A binder for this site on extracellular solute-binding protein family 5, from Aurantimonadaceae, faces a mixed chemical problem. Helix, strand and loop lie side by side, interspersing acidic and basic side chains with small nonpolar ones, and any polar group that the binder buries needs a partner to replace the water it loses.

The target sequence: MVLATVALAGCRTDAAPLAVPVGPAPNAAEVRYIRDTGAAIYRRQGFERTRGFVFAEPGRGFAVCLRAPLRDGRLDHTLLILQRRIEGAVSQVEDDATILRAAADVGPCRNRSDWVPA

The starting design, a 94-residue minibinder: GKLIIEFDLKKKKIVKAEDPNEKVLEIISKEDEFGDYTYYDHFIFLKDKNGKPKKKELIFKFDKKTDKLVRIIGEGFSSNVIVNIDGKIYIYDR

Structure prediction before any mutation:
Amino acid sequence: MVLATVALAGCRTDAAPLAVPVGPAPNAAEVRYIRDTGAAIYRRQGFERTRGFVFAEPGRGFAVCLRAPLRDGRLDHTLLILQRRIEGAVSQVEDDATILRAAADVGPCRNRSDWVPA
Amino acid sequence: GKLIIEFDLKKKKIVKAEDPNEKVLEIISKEDEFGDYTYYDHFIFLKDKNGKPKKKELIFKFDKKTDKLVRIIGEGFSSNVIVNIDGKIYIYDR
Repeated sequence: MVLATVALAGCRTDAAPLAVPVGPAPNAAEVRYIRDTGAAIYRRQGFERTRGFVFAEPGRGFAVCLRAPLRDGRLDHTLLILQRRIEGAVSQVEDDATILRAAADVGPCRNRSDWVPA
Repeated sequence: GKLIIEFDLKKKKIVKAEDPNEKVLEIISKEDEFGDYTYYDHFIFLKDKNGKPKKKELIFKFDKKTDKLVRIIGEGFSSNVIVNIDGKIYIYDR
């Protein structure tokens, strides 16, 4: 009985693309791109990102959230949607991302527990 | 009809912003420095054809040392075509 349980868990490795509700994580190139984008938006260090994509689907894009404290101490959220996955160096002049910061647009960023340093 | 932006690389300013269907009311620009870069922020205020106000933002990131444009970041833009012709950057929001 114990072996059957262990074998099932072993066969569904987390390296297999996270289940539909949990998308993959940004790769190293994407983390650099996200960090650079957040620095341009917030003009500071110490902002956070979601560990994984908050959604990741063809046609919808590959999104992370950013957050940073405002001067009054409230948290600002940014939804950053990559149009495609990034594998290597990206021209910083070309626009490969959609950036949304309005309260109506950042719903996926609220009430999350998966914040990490960007 | 989509917003067309002309940015002058030498002046570090948007010099033209037109949309056939939306009225561009005002562009406010500011300069900010962070790290090795200078950021030229442009806040573009518009009214849609129903008279509702809207805002878009473009950030032009320049390397301080080389004075070269290294990144354009757009808030409120869904898809862009960017063309560099003779010291000017043209941005078309599709």

All structures and binding outcomes here are computed predictions, not measurements. Each variant is built on, and compared with, the best design so far, called the working design.

## Variant 1: positions 31 and 70

With E to K at position 31 and V to I at position 70, predicted binding is essentially unaltered. Binder residue 31 has no persistent target contact with either charge, and residue 70 only grazes target Q92 before and after. Both appear peripheral, and the starting design stays.

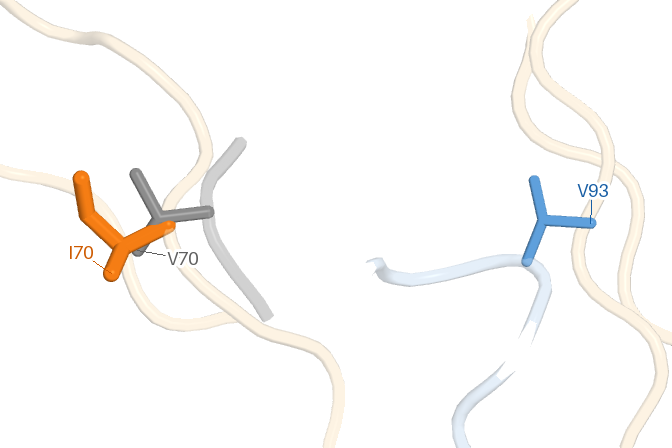
V to I at position 70 beside target V93, with the old side chain gray, the new one orange and target residues blue. Here and below, any dashes link polar atoms that lie close in one sampled model; a bond that most other predictions lack is treated as absent in the text.

## Variant 2: positions 70, 71, 77 and 82

The binder with V to E at position 70, R to D at 71, F to N at 77 and I to V at 82 is a weaker predicted hit. In the binder's sixth strand, R71 hydrogen-bonds to target Y33 and T37 and forms a salt bridge with D36. The short, acidic replacement does neither, a plausible cause, although four mutations share the result. None is kept.

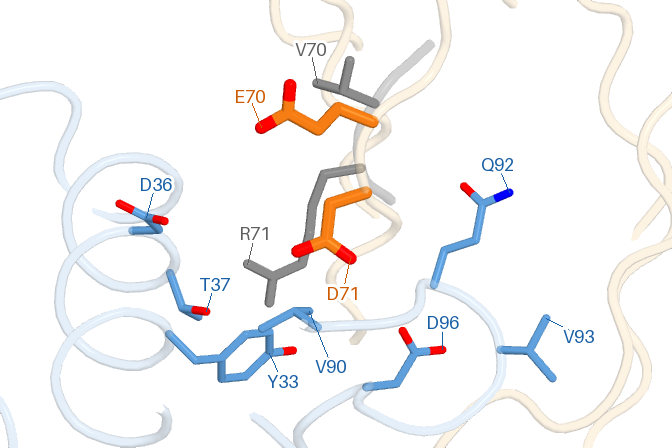
R to D at position 71 and V to E at 70, with target Y33, D36, T37 and Q92.

## Variant 3: positions 32 and 71

With D to Y at position 32 and R to Y at 71, the modelled association deteriorates sharply. The mutations remove the charges that pair with target R43 and D36, respectively. No reliable pose emerges, so blaming the lost salt bridges is an inference. The variant is discarded.

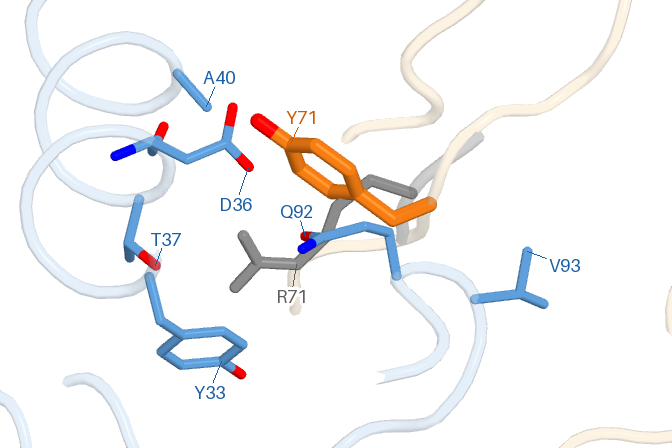
R to Y at position 71, laid onto the earlier design's pose, with target Y33, D36 and T37.

## Variant 4: positions 34, 50, 75 and 80

For F to E at position 34, N to D at 50, E to N at 75 and N to D at 80, predicted binding falls steeply. Binder F34 normally rests against target R43 and R44, and binder E75 against R101; the other two positions make little or no contact. Losing the aromatic face may matter, but the model cannot place this variant with confidence, and it is dropped.

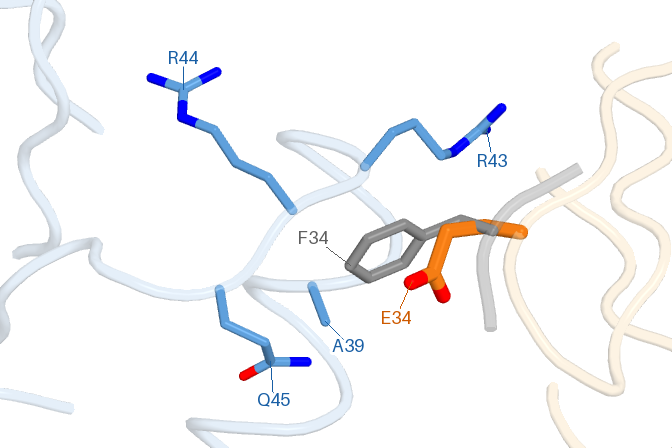
F to E at position 34, with target R43 and R44.

## Variant 5: positions 34 and 41

When F to W at position 34 and D to E at 41 are introduced, the complex is predicted to be much weaker. The tryptophan retains packing on target R43 and R44, adds A39, and hydrogen-bonds to the R43 backbone. The glutamate keeps the salt bridge to R43. These contacts do not explain the loss, and neither mutation is retained.

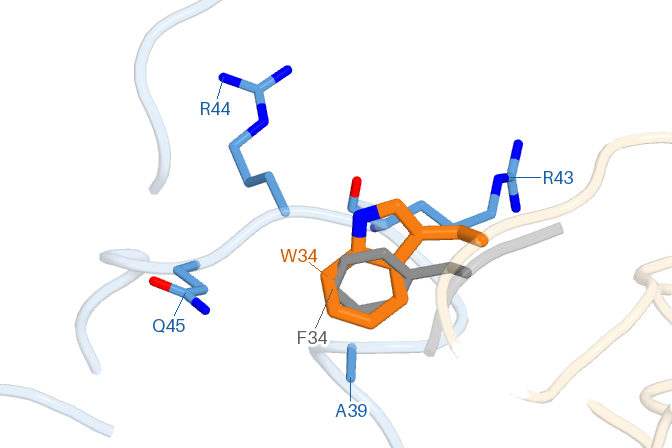
F to W at position 34, with target A39, R43 and R44.

## Variant 6: positions 32 and 71

Where D to S at position 32 and R to L at 71 are made, computed affinity drops far, and no dependable pose is found. Neither serine nor leucine can form the original salt bridges. As with the tyrosines, neutralizing both positions appears costly, but their contributions remain entangled. The starting design stays.

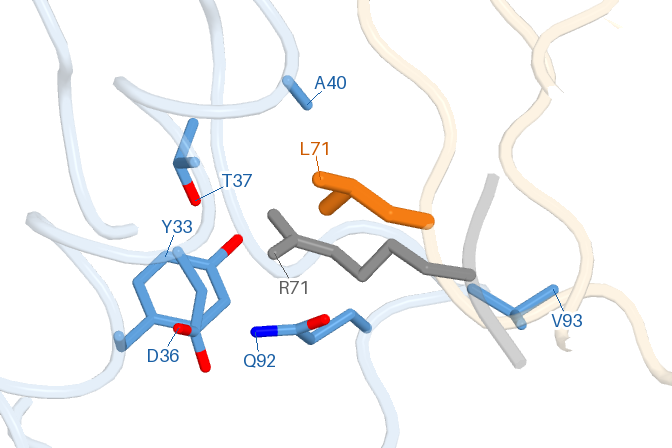
R to L at position 71, with target Y33, D36 and T37.

## Variant 7: positions 72 and 76

With I to V at position 72 and G to Q at 76, the model predicts improved binding. Binder G76, in a loop, only brushes target I99. Glutamine forms a backbone-to-backbone hydrogen bond with I99, packs against L100, and hydrogen-bonds to D105 and the backbone of R101 and A102. Its amide can both donate and accept, which suits this polar patch. The gain probably outweighs the backbone bond to target Q92 lost at position 72. This becomes the working design.

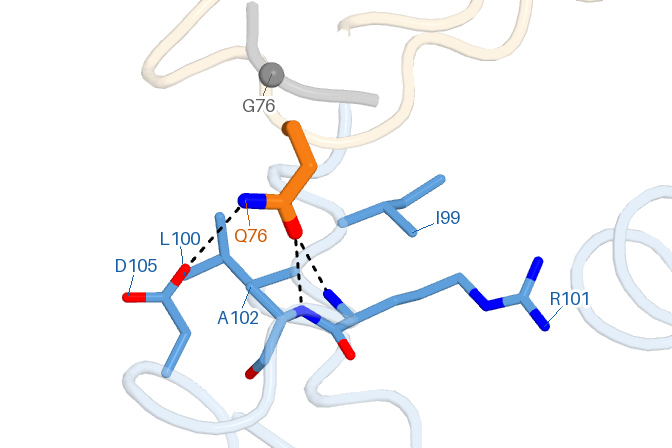
G to Q at position 76, with target I99, L100, R101, A102 and D105.

## Variant 8: positions 68 and 74

The binder with K to E at position 68 and G to K at 74 is a stronger predicted hit. Loop residue 68 has no stable target contact in either form. At 74, a glycine that skims target I99 gives way to a lysine hydrogen-bonded to the backbone of target D95. A positive side chain suits that acidic loop and is the likelier contributor. Both mutations are carried forward.

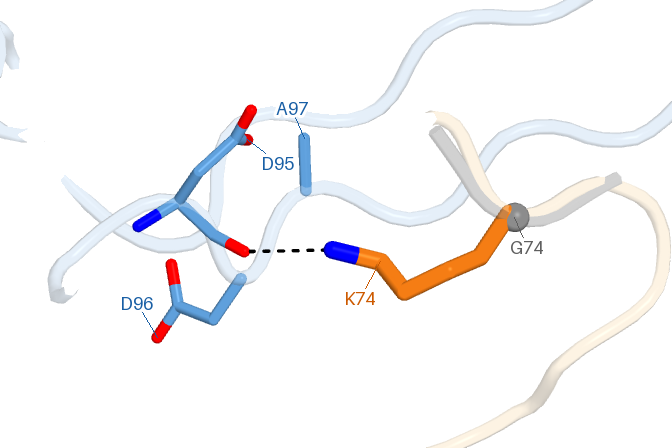
G to K at position 74, with target D95, D96 and A97.

## Variant 9: positions 41, 72, 74 and 75

With D to E at position 41, V to M at 72, K to Q at 74 and E to D at 75, the modelled association worsens greatly. Contacts at 41 and 72 persist, but binder Q74 loses the bond to target D95, and the shorter D75 loses the salt bridge and packing with target R101. Binder Q76 also lets go of the R101 and A102 backbone. The damage seems distributed, and the variant is dropped.

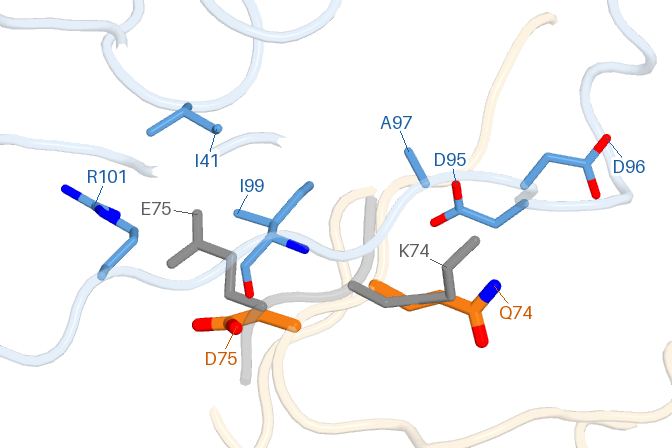
E to D at position 75 and K to Q at 74, with target D95, I99 and R101.

## Variant 10: positions 34 and 39

For F to N at position 34 and Y to V at 39, binding is expected to deteriorate severely. Both original rings lie against target R43, and binder Y39 also covers target A40. Smaller side chains probably leave the arginine poorly supported, though there is no trustworthy pose to check. The working design stands.

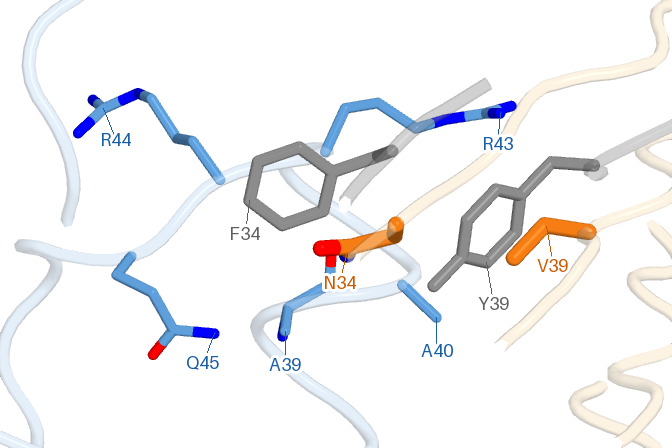
F to N at position 34 and Y to V at 39, with target A40, R43 and R44.

## Variant 11: positions 72, 73, 75 and 78

When V to L at position 72, I to V at 73, E to D at 75 and S to V at 78 are introduced, the predicted complex is far weaker. Binder L72 regains the backbone bond with target Q92, and V78 preserves one with T98. However, V73 shifts from target A40 to I41 and I99, and D75 gives up I99 packing and the R101 salt bridge. Shortening these two side chains may outweigh the gains. Nothing is kept.

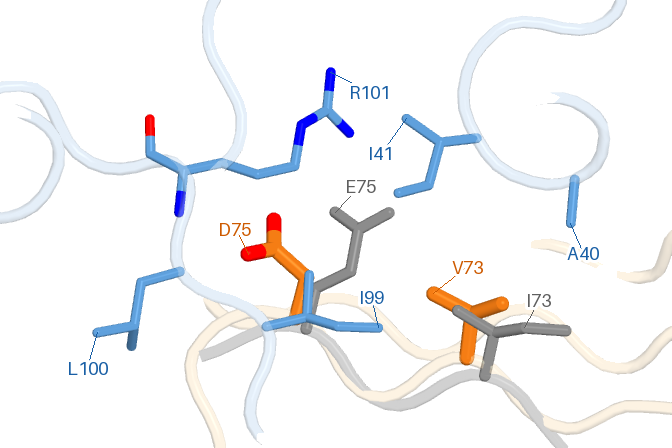
E to D at position 75 and I to V at 73, with target A40, I41, I99 and R101.

## Variant 12: positions 39 and 59

Where Y to V at position 39 and I to M at 59 are made, predicted affinity falls heavily. The valine scarcely reaches target R43, while the methionine moves in against A40 and R43. Binder F34 loses target R44, and K74 its bond to target D95. Methionine apparently cannot compensate for the smaller residue at 39, and the pair is rejected.

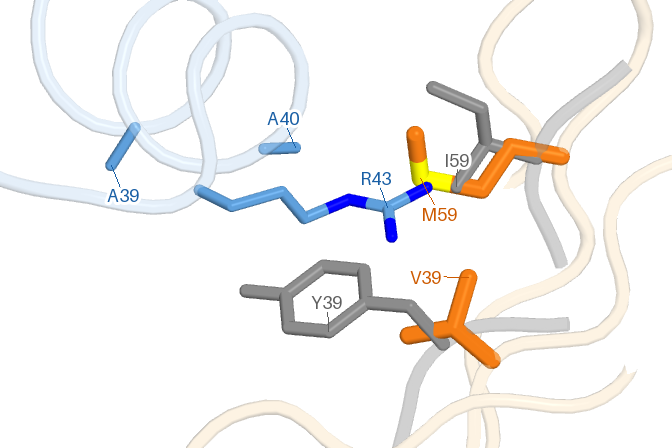
I to M at position 59 and Y to V at 39, with target A40 and R43.

## Variant 13: positions 34 and 71

With F to E at position 34 and R to Y at 71, the model predicts greatly impaired binding. The glutamate touches target R43 without forming a salt bridge and loses R44. The tyrosine packs against target D36 and Q92 but lacks arginine's hydrogen bonds to Y33 and T37 and its salt bridge, by now with D95. Either loss could be responsible, and neither mutation is kept.

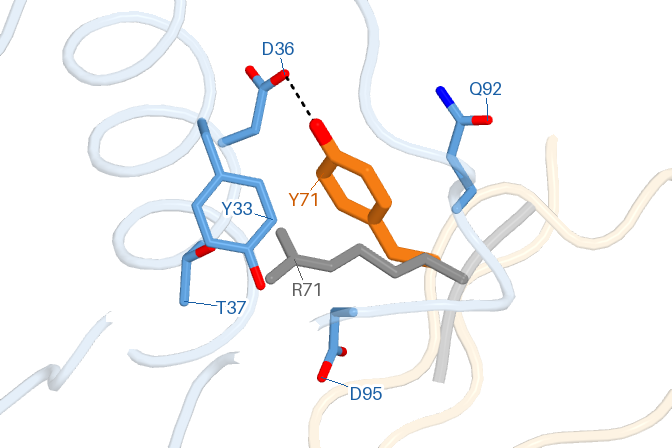
R to Y at position 71, with target Y33, D36, T37, Q92 and D95.

## Variant 14: positions 59 and 78

The binder with I to M at position 59 and S to P at 78 is a weaker predicted hit. Residue 59 stays marginal to target A40 and R43, and proline retains the backbone bond to target T98. Binder K74 again loses its bond to target D95, but the local contacts offer no clear cause. The working design is unchanged.

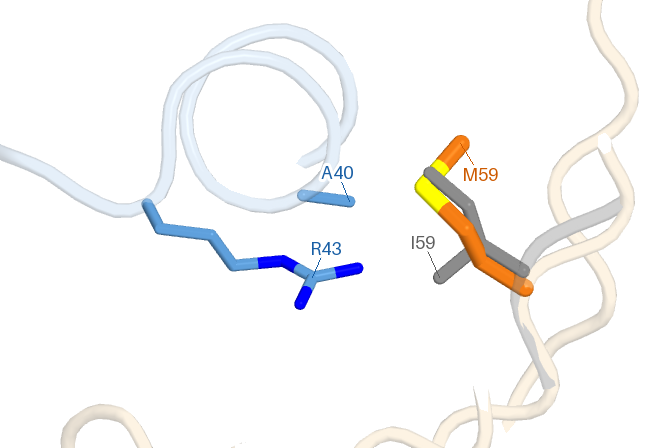
I to M at position 59, with target A40 and R43.

## Variant 15: positions 39, 42, 61 and 75

With Y to L at position 39, H to I at 42, K to Y at 61 and E to I at 75, the modelled association improves. Leucine still packs against target R43, and residue 42 remains out of contact. Binder K61 has no lasting partner in the working design, whereas tyrosine covers target A40 and hydrogen-bonds to its backbone. Binder I75 keeps packing on target I99 and R101 without a salt bridge, suggesting that nonpolar contact can suffice there. Binder R71 trades its bonds to target Y33 and T37 for packing on A40. No mutation can be credited alone, and all four enter the working design.

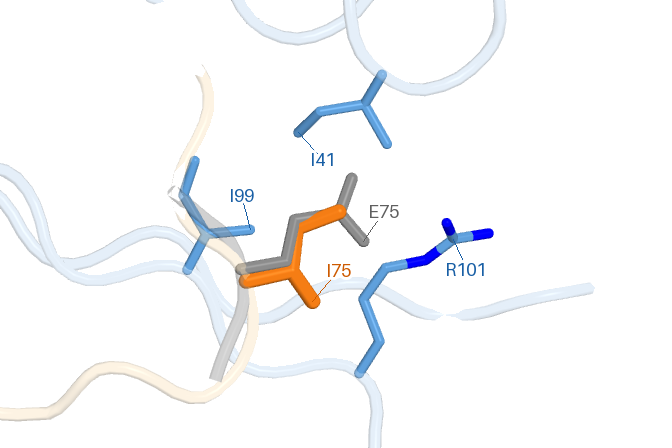
E to I at position 75, with target I41, I99 and R101.

## Variant 16: positions 71 and 82

For R to E at position 71 and I to Y at 82, predicted binding declines drastically, leaving no credible pose. Binder R71 packs against target A40 and Q92 and hydrogen-bonds to Q92, while I82 only grazes target V93 and E94. A carboxylate near target D36 and D95 could be repelled, though the bulky tyrosine may also interfere. The variant is discarded.

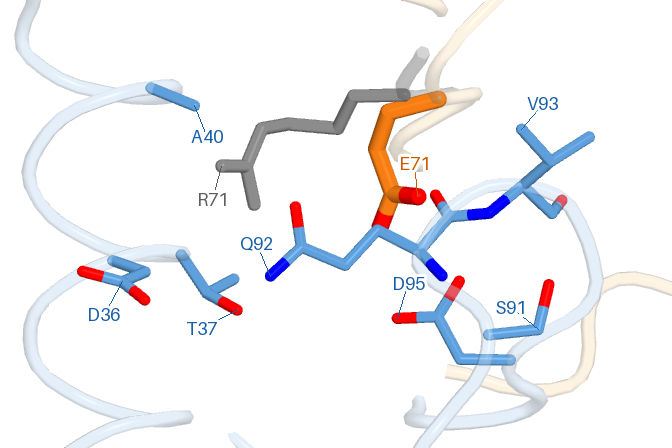
R to E at position 71, laid onto the earlier design's pose, with target D36, A40, Q92 and D95.

## Variant 17: positions 61 and 71

When Y to H at position 61 and R to Q at 71 are introduced, the complex is predicted to be weaker. Histidine still packs against target A40 and glutamine against Q92, but each loses its hydrogen bond, perhaps for lack of reach. Neither is adopted.

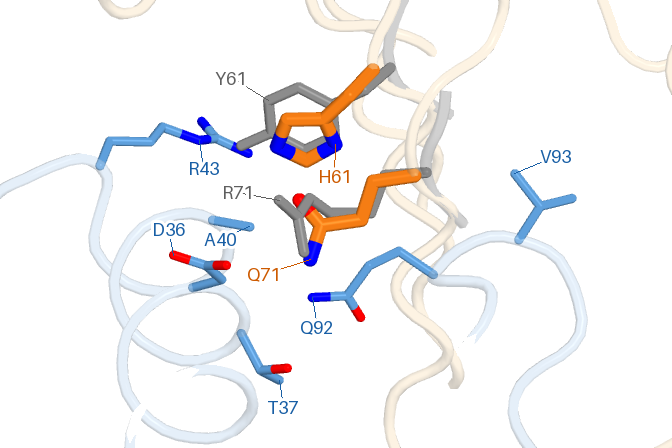
R to Q at position 71 and Y to H at 61, with target A40 and Q92.

## What the target asks of a binder

The best design is variant 15, which also carries the mutations of variants 7 and 8. It is predicted to bind far better than the start, with a confidently modelled interface.

The final sequence: GKLIIEFDLKKKKIVKAEDPNEKVLEIISKEDEFGDYTLYDIFIFLKDKNGKPKKKELIFYFDKKTDELVRVIKIQFSSNVIVNIDGKIYIYDR

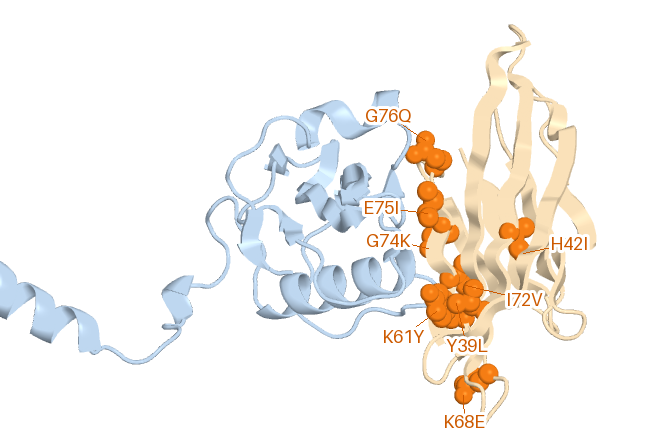
The whole final complex, with the target pale blue, the binder pale orange and side chains that differ from the start as orange spheres.

The predictions favor surrounding target R43 with aspartates at binder positions 32 and 41, phenylalanine at 34, and a sizeable side chain such as leucine at 39. Target A40 is best covered by binder Y61, I73 and R71, the last also bonding to target Q92.

Along the target's loop and strand, they favor backbone hydrogen bonds from binder residues 72 and 78, lysine at 74 for target D95, isoleucine at 75 against target I99 and R101, and glutamine at 76 to engage the target backbone and D105.

They argue against replacing binder R71 or F34, and against valine at 39, glutamate at 41, methionine at 59 and aspartate at 75. Every variant containing one of these changes is predicted to bind less well, although each carries other mutations too.